The target is a DUF222 domain-containing protein from Actinophytocola, possibly just one domain of it. The site is a short strand, a helix and their neighbouring loops.

Target sequence: MSVGNGMGELCGEAEFAELVTAMVNEAAPRLFAVVQELGERVDGRIAAWGMAFEDRADVVCDGATLLGVRSPECACRLLGRDPDVTARLVWVESPPVS

The starting binder, an antibody Fv: VH: QVQLKESGPGLVAPSQSLSITCTVSGFSLKDDFVNWVRQPPGKGLEWLGMIRSSGYTDYNSALKSRLSISKDNSKSQVFLKMNSLHTDDTARYYCARDFLMSLDYWGQGTTLTVSS VL: DIQMTQSPASLSASVGETVTITCRASGNLDNFVAWYQQKQGKSPQLLVYYASNLADGVPSRFSGSGSGTQYSLKINSLQPEDFGSYYCQHDDGDVSTFGGGTKLEIK

Predicted structure:
């Protein structure tokens, strides 16, 4: 949904800021990471970052960008292939509204 | 500079065993998987198996009874062994690094001829 | 194991043409498909991974697409260096399978 449809200024600054913020919040993907756990809680690393949309995810990992992965869980399949490695899907917690 | 290089016997008689060594550099076998692929003369690619960074192995189901893949992390070497050779095993044998379920770096390959 | 059928088996085309190579599978591949180019006497080289992602250094005239059981490699504006053999590959995390290959020859 676009903001503004008039001649000249679209609206006052405060109203425009609210409309743009609402647009972004409505469209925002969910942020996640894939964490590789080595062994049984021996070590761990962030192997990838991703943005989850309703029906796809875009993922960045070591030396690669994967666009249009079907789900965050598919990224875990790619990054958890070693029996000694468990790939965990970890969602980034949104900061509290203040 | 990721590199893989295969070395093997070249010529082997039927019913004997094959051992091919893949020597790698530019990456660690502790961190990455290595696959073996062969190509008979004038034919397509056939996947043989894989060794994971953990040492866990997977094999082509049709060849599993004759194949063994192992490695020595400290020597940066992966080994392919194949028993009970047939003339149909004549092919060029490649090792390749696994990258996101794909093979991004390949050795130049080594030719095995199985002939009586 | 998944069966992979690659078509066509051979293809003749002129420099500047656009060609498409197709790989069909006996089951859903979930986009775990790679494409390789092999020039005569050389090792294969990765072109595309995860169905549509271009490997580093691969010209943008190459593209991969598809979903489910059917995937394609498209080569726009063929160049002399593009002639050779092409293979699709599926890996399910444990085992891997190659298509039968496509030989692309210059007309």
């Amino acid at each position: 949904m676009s903001v503004g449809n008039g001649m000249g200024e679209l609206c006052g600054e405060a109203e425009f800021a609210e409309l743009v913020t609402a647009m972004v919040n409505e469209a925002a993907p969910r942020l996640f990471a894939v964490v590789q756990e080595l062994g049984e809680r021996v070590d761990g690393r962030i192997a990838a970052w991703g943005m989850a949309f309703e029906d796809r995810a875009d993922v960045v990992c070591d030396g690669a960008t994967l666009l249009g992965v079907r789900s965050p869980e598919c990224a875990c399949r790619l990054l958890g292939r070693d029996p000694d490695v468990t790939a965990r899907l970890v969602w980034v917690e949104s900061p509290p509204v203040s | 500079q990721v590199q893989l290089k295969e070395s093997g016997p070249g010529l082997v008689a039927p019913s004997q065993s094959l051992s091919i060594t893949c020597t790698v550099s530019g990456f660690s076998l502790k961190d990455d998987f290595v696959n073996w692929v062969r190509q008979p003369p004038g034919k397509g690619l056939e996947w043989l198996g894989m060794i994971r960074s953990s040492g866990y192995t997977d094999y082509n189901s049709a060849l599993k009874s004759r194949l063994s893949i192992s490695k020595d992390n400290s020597k940066s070497q992966v080994f392919l062994k194949m028993n009970s050779l047939h003339t149909d095993d004549t092919a060029r044998y490649y090792c390749a690094r696994d990258f996101l379920m794909s093979l991004d770096y390949w050795g130049q390959g080594t030719t095995l001829t199985v002939s009586s | 194991d998944i069966q992979m059928t690659q078509s066509p088996a051979s293809l003749s085309a002129s420099v500047g043409e656009t060609v498409t190579i197709t790989c069909r599978a006996s089951g859903n591949l979930d986009n775990f498909v790679a494409w390789y180019q092999q020039k005569q006497g050389k090792s294969p080289q990765l072109l595309v991974y995860y169905a549509s992602n271009l490997a580093d250094g691969v010209p943008s005239r190459f593209s991969g697409s598809g979903s489910g059981t059917q995937y394609s490699l498209k080569i726009n504006s063929l160049q002399p260096e593009d002639f050779g053999s092409y293979y699709c590959q599926h890996d399910d995390g444990d085992v891997s399978t190659f298509g039968g290959g496509t030989k692309l020859e210059i007309k």

Numbering runs sequentially along each chain, not by an antibody scheme. All structures and binding effects here are computed, not measured. Each mutant is compared with the reference, the best design so far.

How would heavy Ser54Thr, in CDR-H2, change the interaction with the target? It is predicted to weaken it, so serine stays. Ser54 hydrogen-bonds to target Asp82 through both backbone and side chain. Threonine's extra methyl may crowd that arrangement, but the mutant cannot be placed reliably.

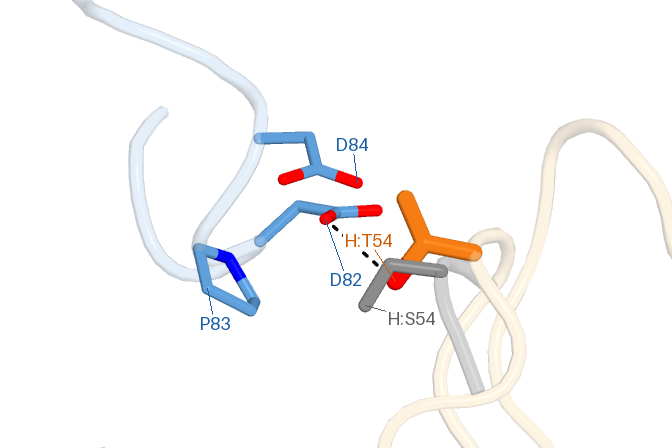
Heavy Ser54Thr beside target Asp82, Pro83 and Asp84, with the old side chain gray, the new one orange and target residues blue. Only one of the repeated predictions is pictured each time, with dashes for its possible hydrogen bonds; only those that persist from model to model count as bonds in the text.

What would light Tyr49Lys, in the framework, do to complex formation? It is predicted to favour it greatly, and this mutant becomes the reference. Tyrosine lies against target Ala64 and Leu66, whereas lysine keeps only Leu66. Elsewhere, light Phe32 gains target Cys74 and heavy Arg52 loses target Pro83. These shifts do not readily explain so large a gain.

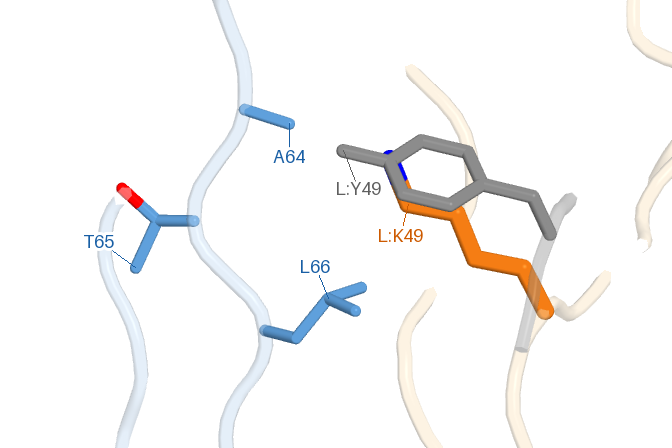
Light Tyr49Lys beside target Ala64, Thr65 and Leu66.

Would heavy Asp98Glu and Met101Leu, both in CDR-H3, disrupt binding? Yes, predicted binding weakens, and neither is kept. Position 98 retains its salt bridge to target Arg81, and position 101 still touches target Leu78 and Arg81. However, light Asp30 and Asp91 lose their bridges to target Arg77 and Arg81 respectively, suggesting that the new shapes unsettle nearby charge pairs.

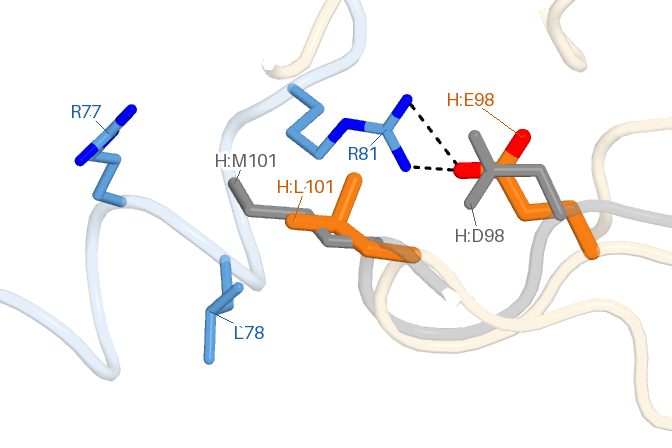
Heavy Asp98Glu and Met101Leu with target Arg77, Leu78 and Arg81.

How would heavy Asp98Glu alone change the interaction? It is expected to weaken it, so aspartate stays. The bridge to target Arg81 survives, but that arginine now lies near heavy Arg52. The longer acid may nudge two positive charges together.

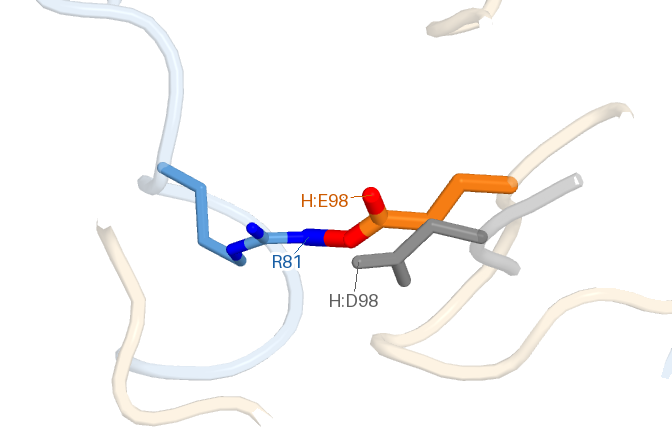
Heavy Asp98Glu with target Arg81.

What would light Asn53Phe, in CDR-L2, mean for complex formation? It is predicted to disfavour it strongly, and is dropped. Asparagine touches target Leu66 and Leu67 and hydrogen-bonds to the latter's backbone. Phenylalanine cannot make that bond, a plausible cause, though the mutant's placement is uncertain.

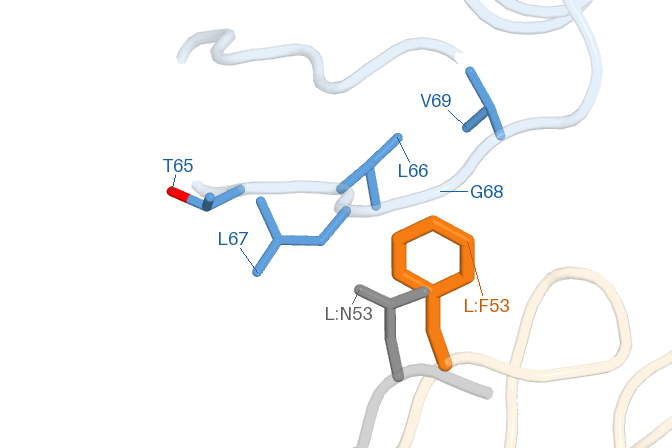
Light Asn53Phe alongside target Thr65 through Val69.

Would heavy Ser54His with light Tyr50Trp, in CDR-L2, disrupt binding? Yes, modelled binding suffers, and the reference stands. Histidine still bonds to target Asp82 and reaches Asp84, but serine's backbone bond is gone. Tryptophan trades tyrosine's contacts with target Gly68, Val69 and the Arg70 backbone for Ala64 and Leu66, while light Lys49 loses Leu66. Either enlargement could be responsible.

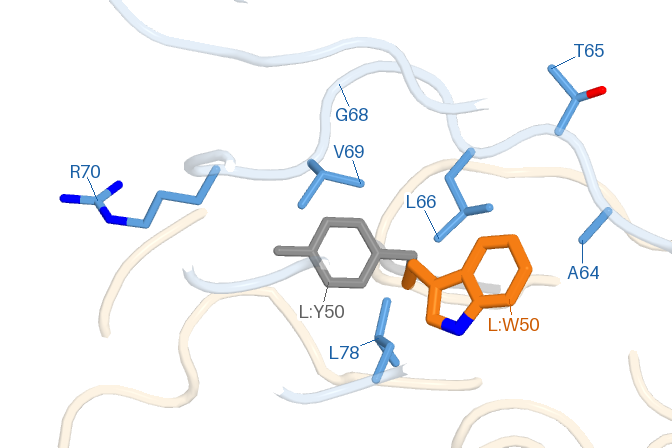
Light Tyr50Trp among target residues including Ala64, Leu66, Val69 and Arg70.

How would heavy Ser53Asn, in CDR-H2, change the interaction? It is predicted to weaken it, and is not kept. Like serine, asparagine hydrogen-bonds to target Asp82, but that aspartate loses its contact with heavy Phe33 and its bond to the heavy Ser54 backbone. The larger side chain seems to keep its own bond at its neighbours' expense.

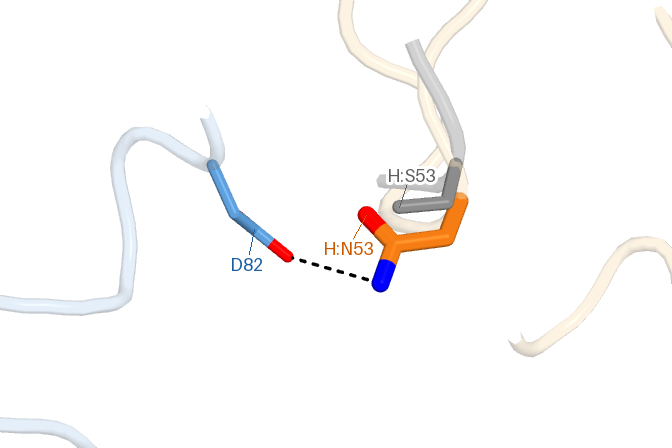
Heavy Ser53Asn with target Asp82.

What would heavy Arg52Ile in CDR-H2 and light Phe32Tyr in CDR-L1 do to complex formation? They are predicted to disfavour it sharply, so both are dropped. Arg52 hydrogen-bonds to the target Arg81 backbone, which isoleucine's side chain cannot do. Phe32 rests on target Cys74, Arg77 and Leu78, where a hydroxyl might fit poorly. No dependable structure emerges, and neither swap can be singled out.

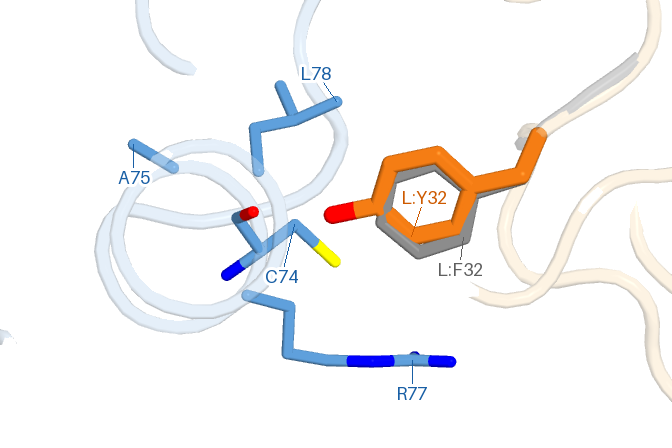
Light Phe32Tyr, laid onto the earlier design's pose, with target Cys74, Ala75, Arg77 and Leu78.

Would heavy Asp58Ser in CDR-H2 and light Asn31Asp in CDR-L1 disrupt binding? No, predicted binding improves, and both enter the reference. Light Asn31 only grazes target Gly68 and Arg70, whereas aspartate forms a salt bridge with Arg70, taking over from light Asp30. Heavy Arg52 regains target Pro83, and light Tyr50 reaches target Leu78. Heavy position 58 has no lasting contact either way, so the new bridge is an appealing explanation, but the swaps are not tested separately.

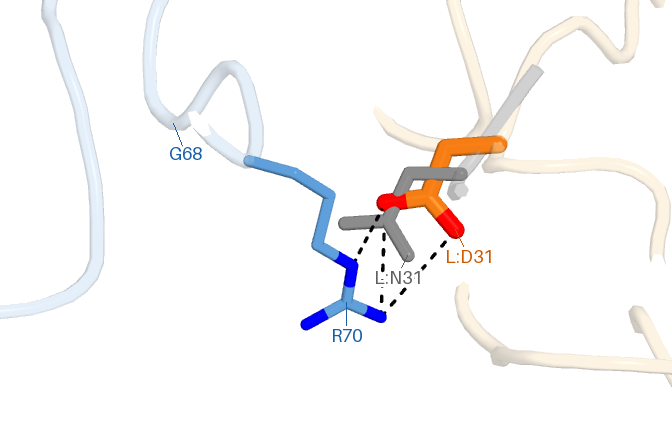
Light Asn31Asp with target Gly68 and Arg70.

How would light Val33Leu, in CDR-L1, change the interaction? It likely wouldn't, by prediction, and the reference keeps valine. Neither hydrophobic side chain makes sustained contact with the target.

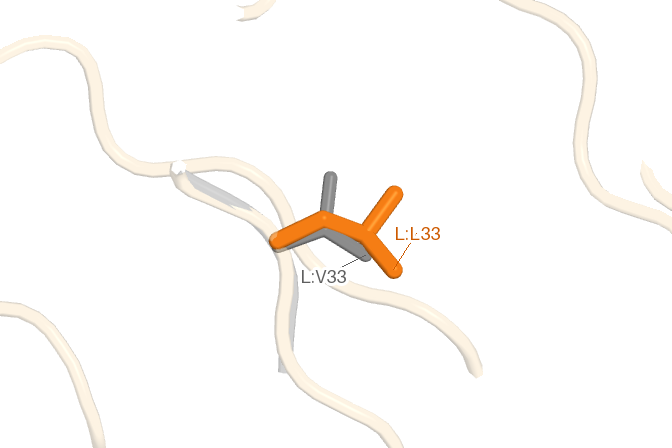
Light Val33Leu, with no target residue near enough to draw.

What would heavy Ser53Thr with light Asp30Ser, in CDR-L1, mean for complex formation? It is predicted to become much less favourable, so the reference stands. Threonine keeps the bond to target Asp82, but neutral serine gives up Asp30's salt bridge to target Arg77. Heavy Arg52 also loses target Pro83, light Lys49 loses target Leu66, and light Tyr50 shifts from target Val69 to Leu66. The missing charge may matter, although threonine's bulk could contribute.

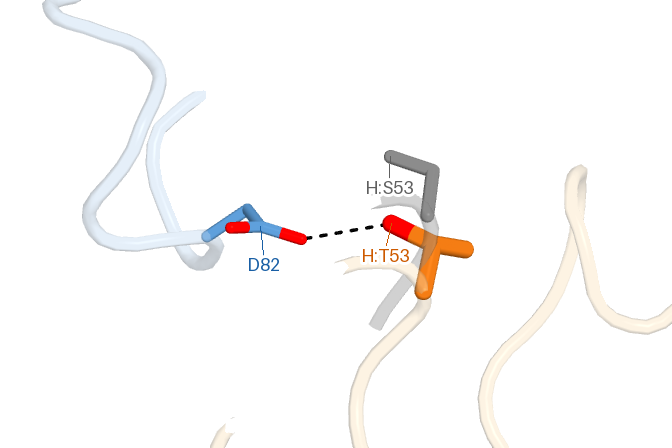
Heavy Ser53Thr with target Asp82.

Would heavy Ser54Asp with heavy Leu100Ile, in CDR-H3, disrupt binding? Yes, predicted binding falls steeply, and neither is kept. Aspartate would put a negative charge where serine bonds to target Asp82. Isoleucine branches earlier than leucine and might fit less well against target Leu66, Leu78 and Leu79. Both ideas are conjecture, since the mutant's position on the target is unresolved.

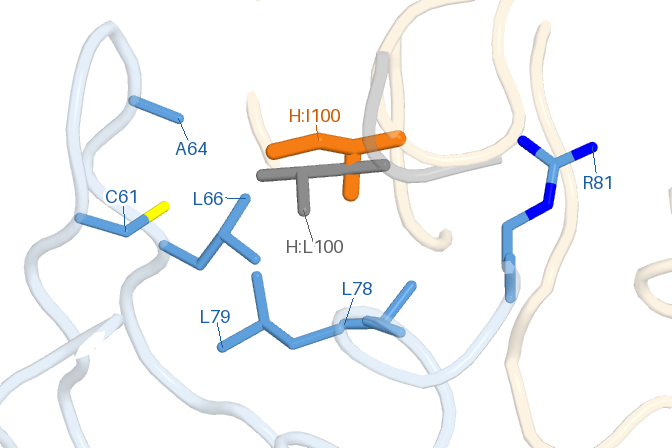
Heavy Leu100Ile among target residues including Leu66, Leu78 and Leu79.

How would light Asp31Ser and Lys49Asn change the interaction? They are expected to weaken it, and are dropped. Serine forfeits the bridge to target Arg70, the shorter asparagine hardly reaches target Leu66, and light Tyr50 loses target Leu78. Lost charge and lost reach may both count.

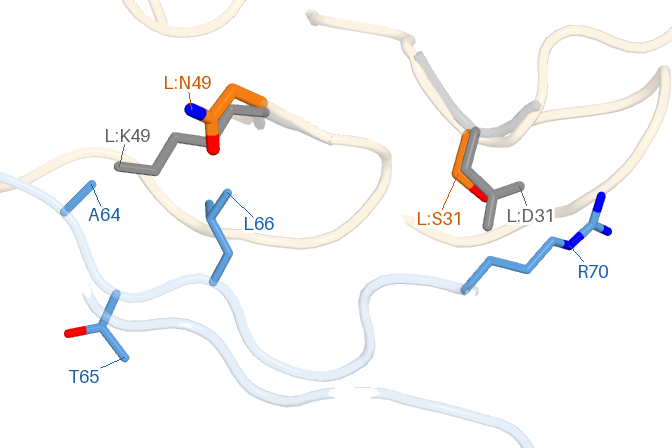
Light Asp31Ser and Lys49Asn with target Ala64, Thr65, Leu66 and Arg70.

What would light Val33Leu and Tyr50Gln do to complex formation? They are predicted to favour it, and both join the reference. Leu33 stays off the interface. Glutamine gives up tyrosine's contact with target Val69 and bond to the Arg70 backbone, keeps Leu78 and adds Leu67. Light Lys49 moves from target Leu66 to Leu67, while light Asn53 leaves Leu66 and shifts its bond from the Leu67 backbone to that of Gly68. Since Val33Leu alone changes little, the slimmer glutamine probably lets the loop resettle along the strand, perhaps with leucine's help.

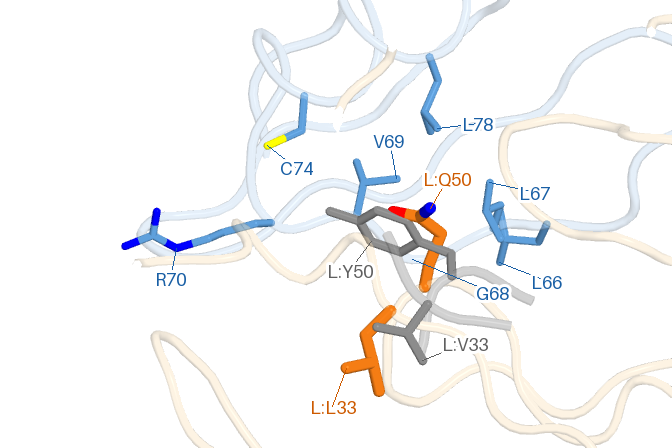
Light Val33Leu and Tyr50Gln with target Leu66 through Arg70, Cys74 and Leu78.

Would heavy Ser54Ile and light Asn53Asp disrupt binding? Yes, computed binding is far weaker, and the reference stands. Isoleucine has no hydroxyl for target Asp82, and aspartate lacks asparagine's hydrogen-bond donor, which may be needed at the target Gly68 backbone. Without a trustworthy model of this complex, either explanation is tentative.

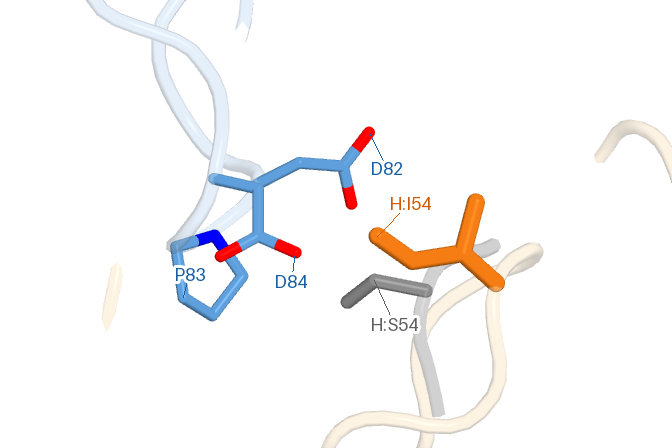
Heavy Ser54Ile beside target Asp82, Pro83 and Asp84.

How would heavy Ser53His with light Asn28Asp, in CDR-L1, change the interaction? They are predicted to weaken it, and neither is kept. Histidine touches target Asp82 without serine's hydrogen bond, and heavy Ser54 loses its backbone bond there too. Light position 28 has no stable contact before or after, so crowding near Asp82 is plausible, though not isolated.

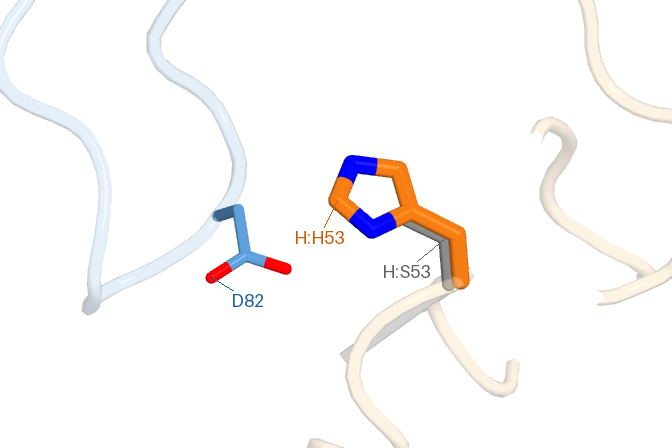
Heavy Ser53His with target Asp82.

The best design overall carries heavy Asp58Ser and light Asn31Asp, Val33Leu, Tyr49Lys and Tyr50Gln. It is predicted to bind far better than the start, and its interface is modelled with confidence.

Its sequence: VH: QVQLKESGPGLVAPSQSLSITCTVSGFSLKDDFVNWVRQPPGKGLEWLGMIRSSGYTSYNSALKSRLSISKDNSKSQVFLKMNSLHTDDTARYYCARDFLMSLDYWGQGTTLTVSS VL: DIQMTQSPASLSASVGETVTITCRASGNLDDFLAWYQQKQGKSPQLLVKQASNLADGVPSRFSGSGSGTQYSLKINSLQPEDFGSYYCQHDDGDVSTFGGGTKLEIK

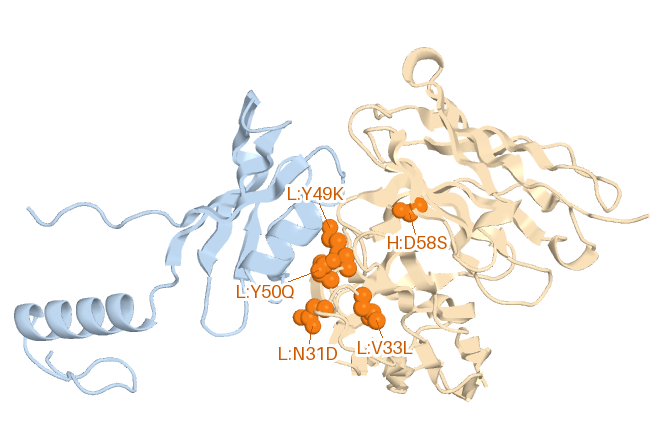
The whole final complex, with the target pale blue, the binder pale orange and side chains that differ from the start as orange spheres.

What, then, does this target want? At its Asp82 loop, the predictions favour small hydrogen-bonding serines at heavy 53 and 54, where every mutant with a replacement fares worse. Nearby, heavy Arg52 bonds to the target Arg81 backbone, while the rings of heavy Phe33 and Tyr56 rest on target Arg81 and Pro83.

For the target's arginines, the predictions favour aspartates: heavy 98 and light 91 for Arg81, light 30 for Arg77, and light 31 beside Arg70, although that last pair only touches in the final model. Hydrophobic heavy Leu100, heavy Met101 and light Phe32 cover the helix around target Leu78. Along the strand at target Leu67 and Gly68, the preference is for flexible, polar light Lys49, Gln50 and Asn53.

The predictions argue against aromatic rings at those three light positions, extra bulk at heavy 53 or 54, and a longer acid at heavy 98. Less certainly, because those swaps come paired with others, they also discourage removing the charge at light 30 or 31.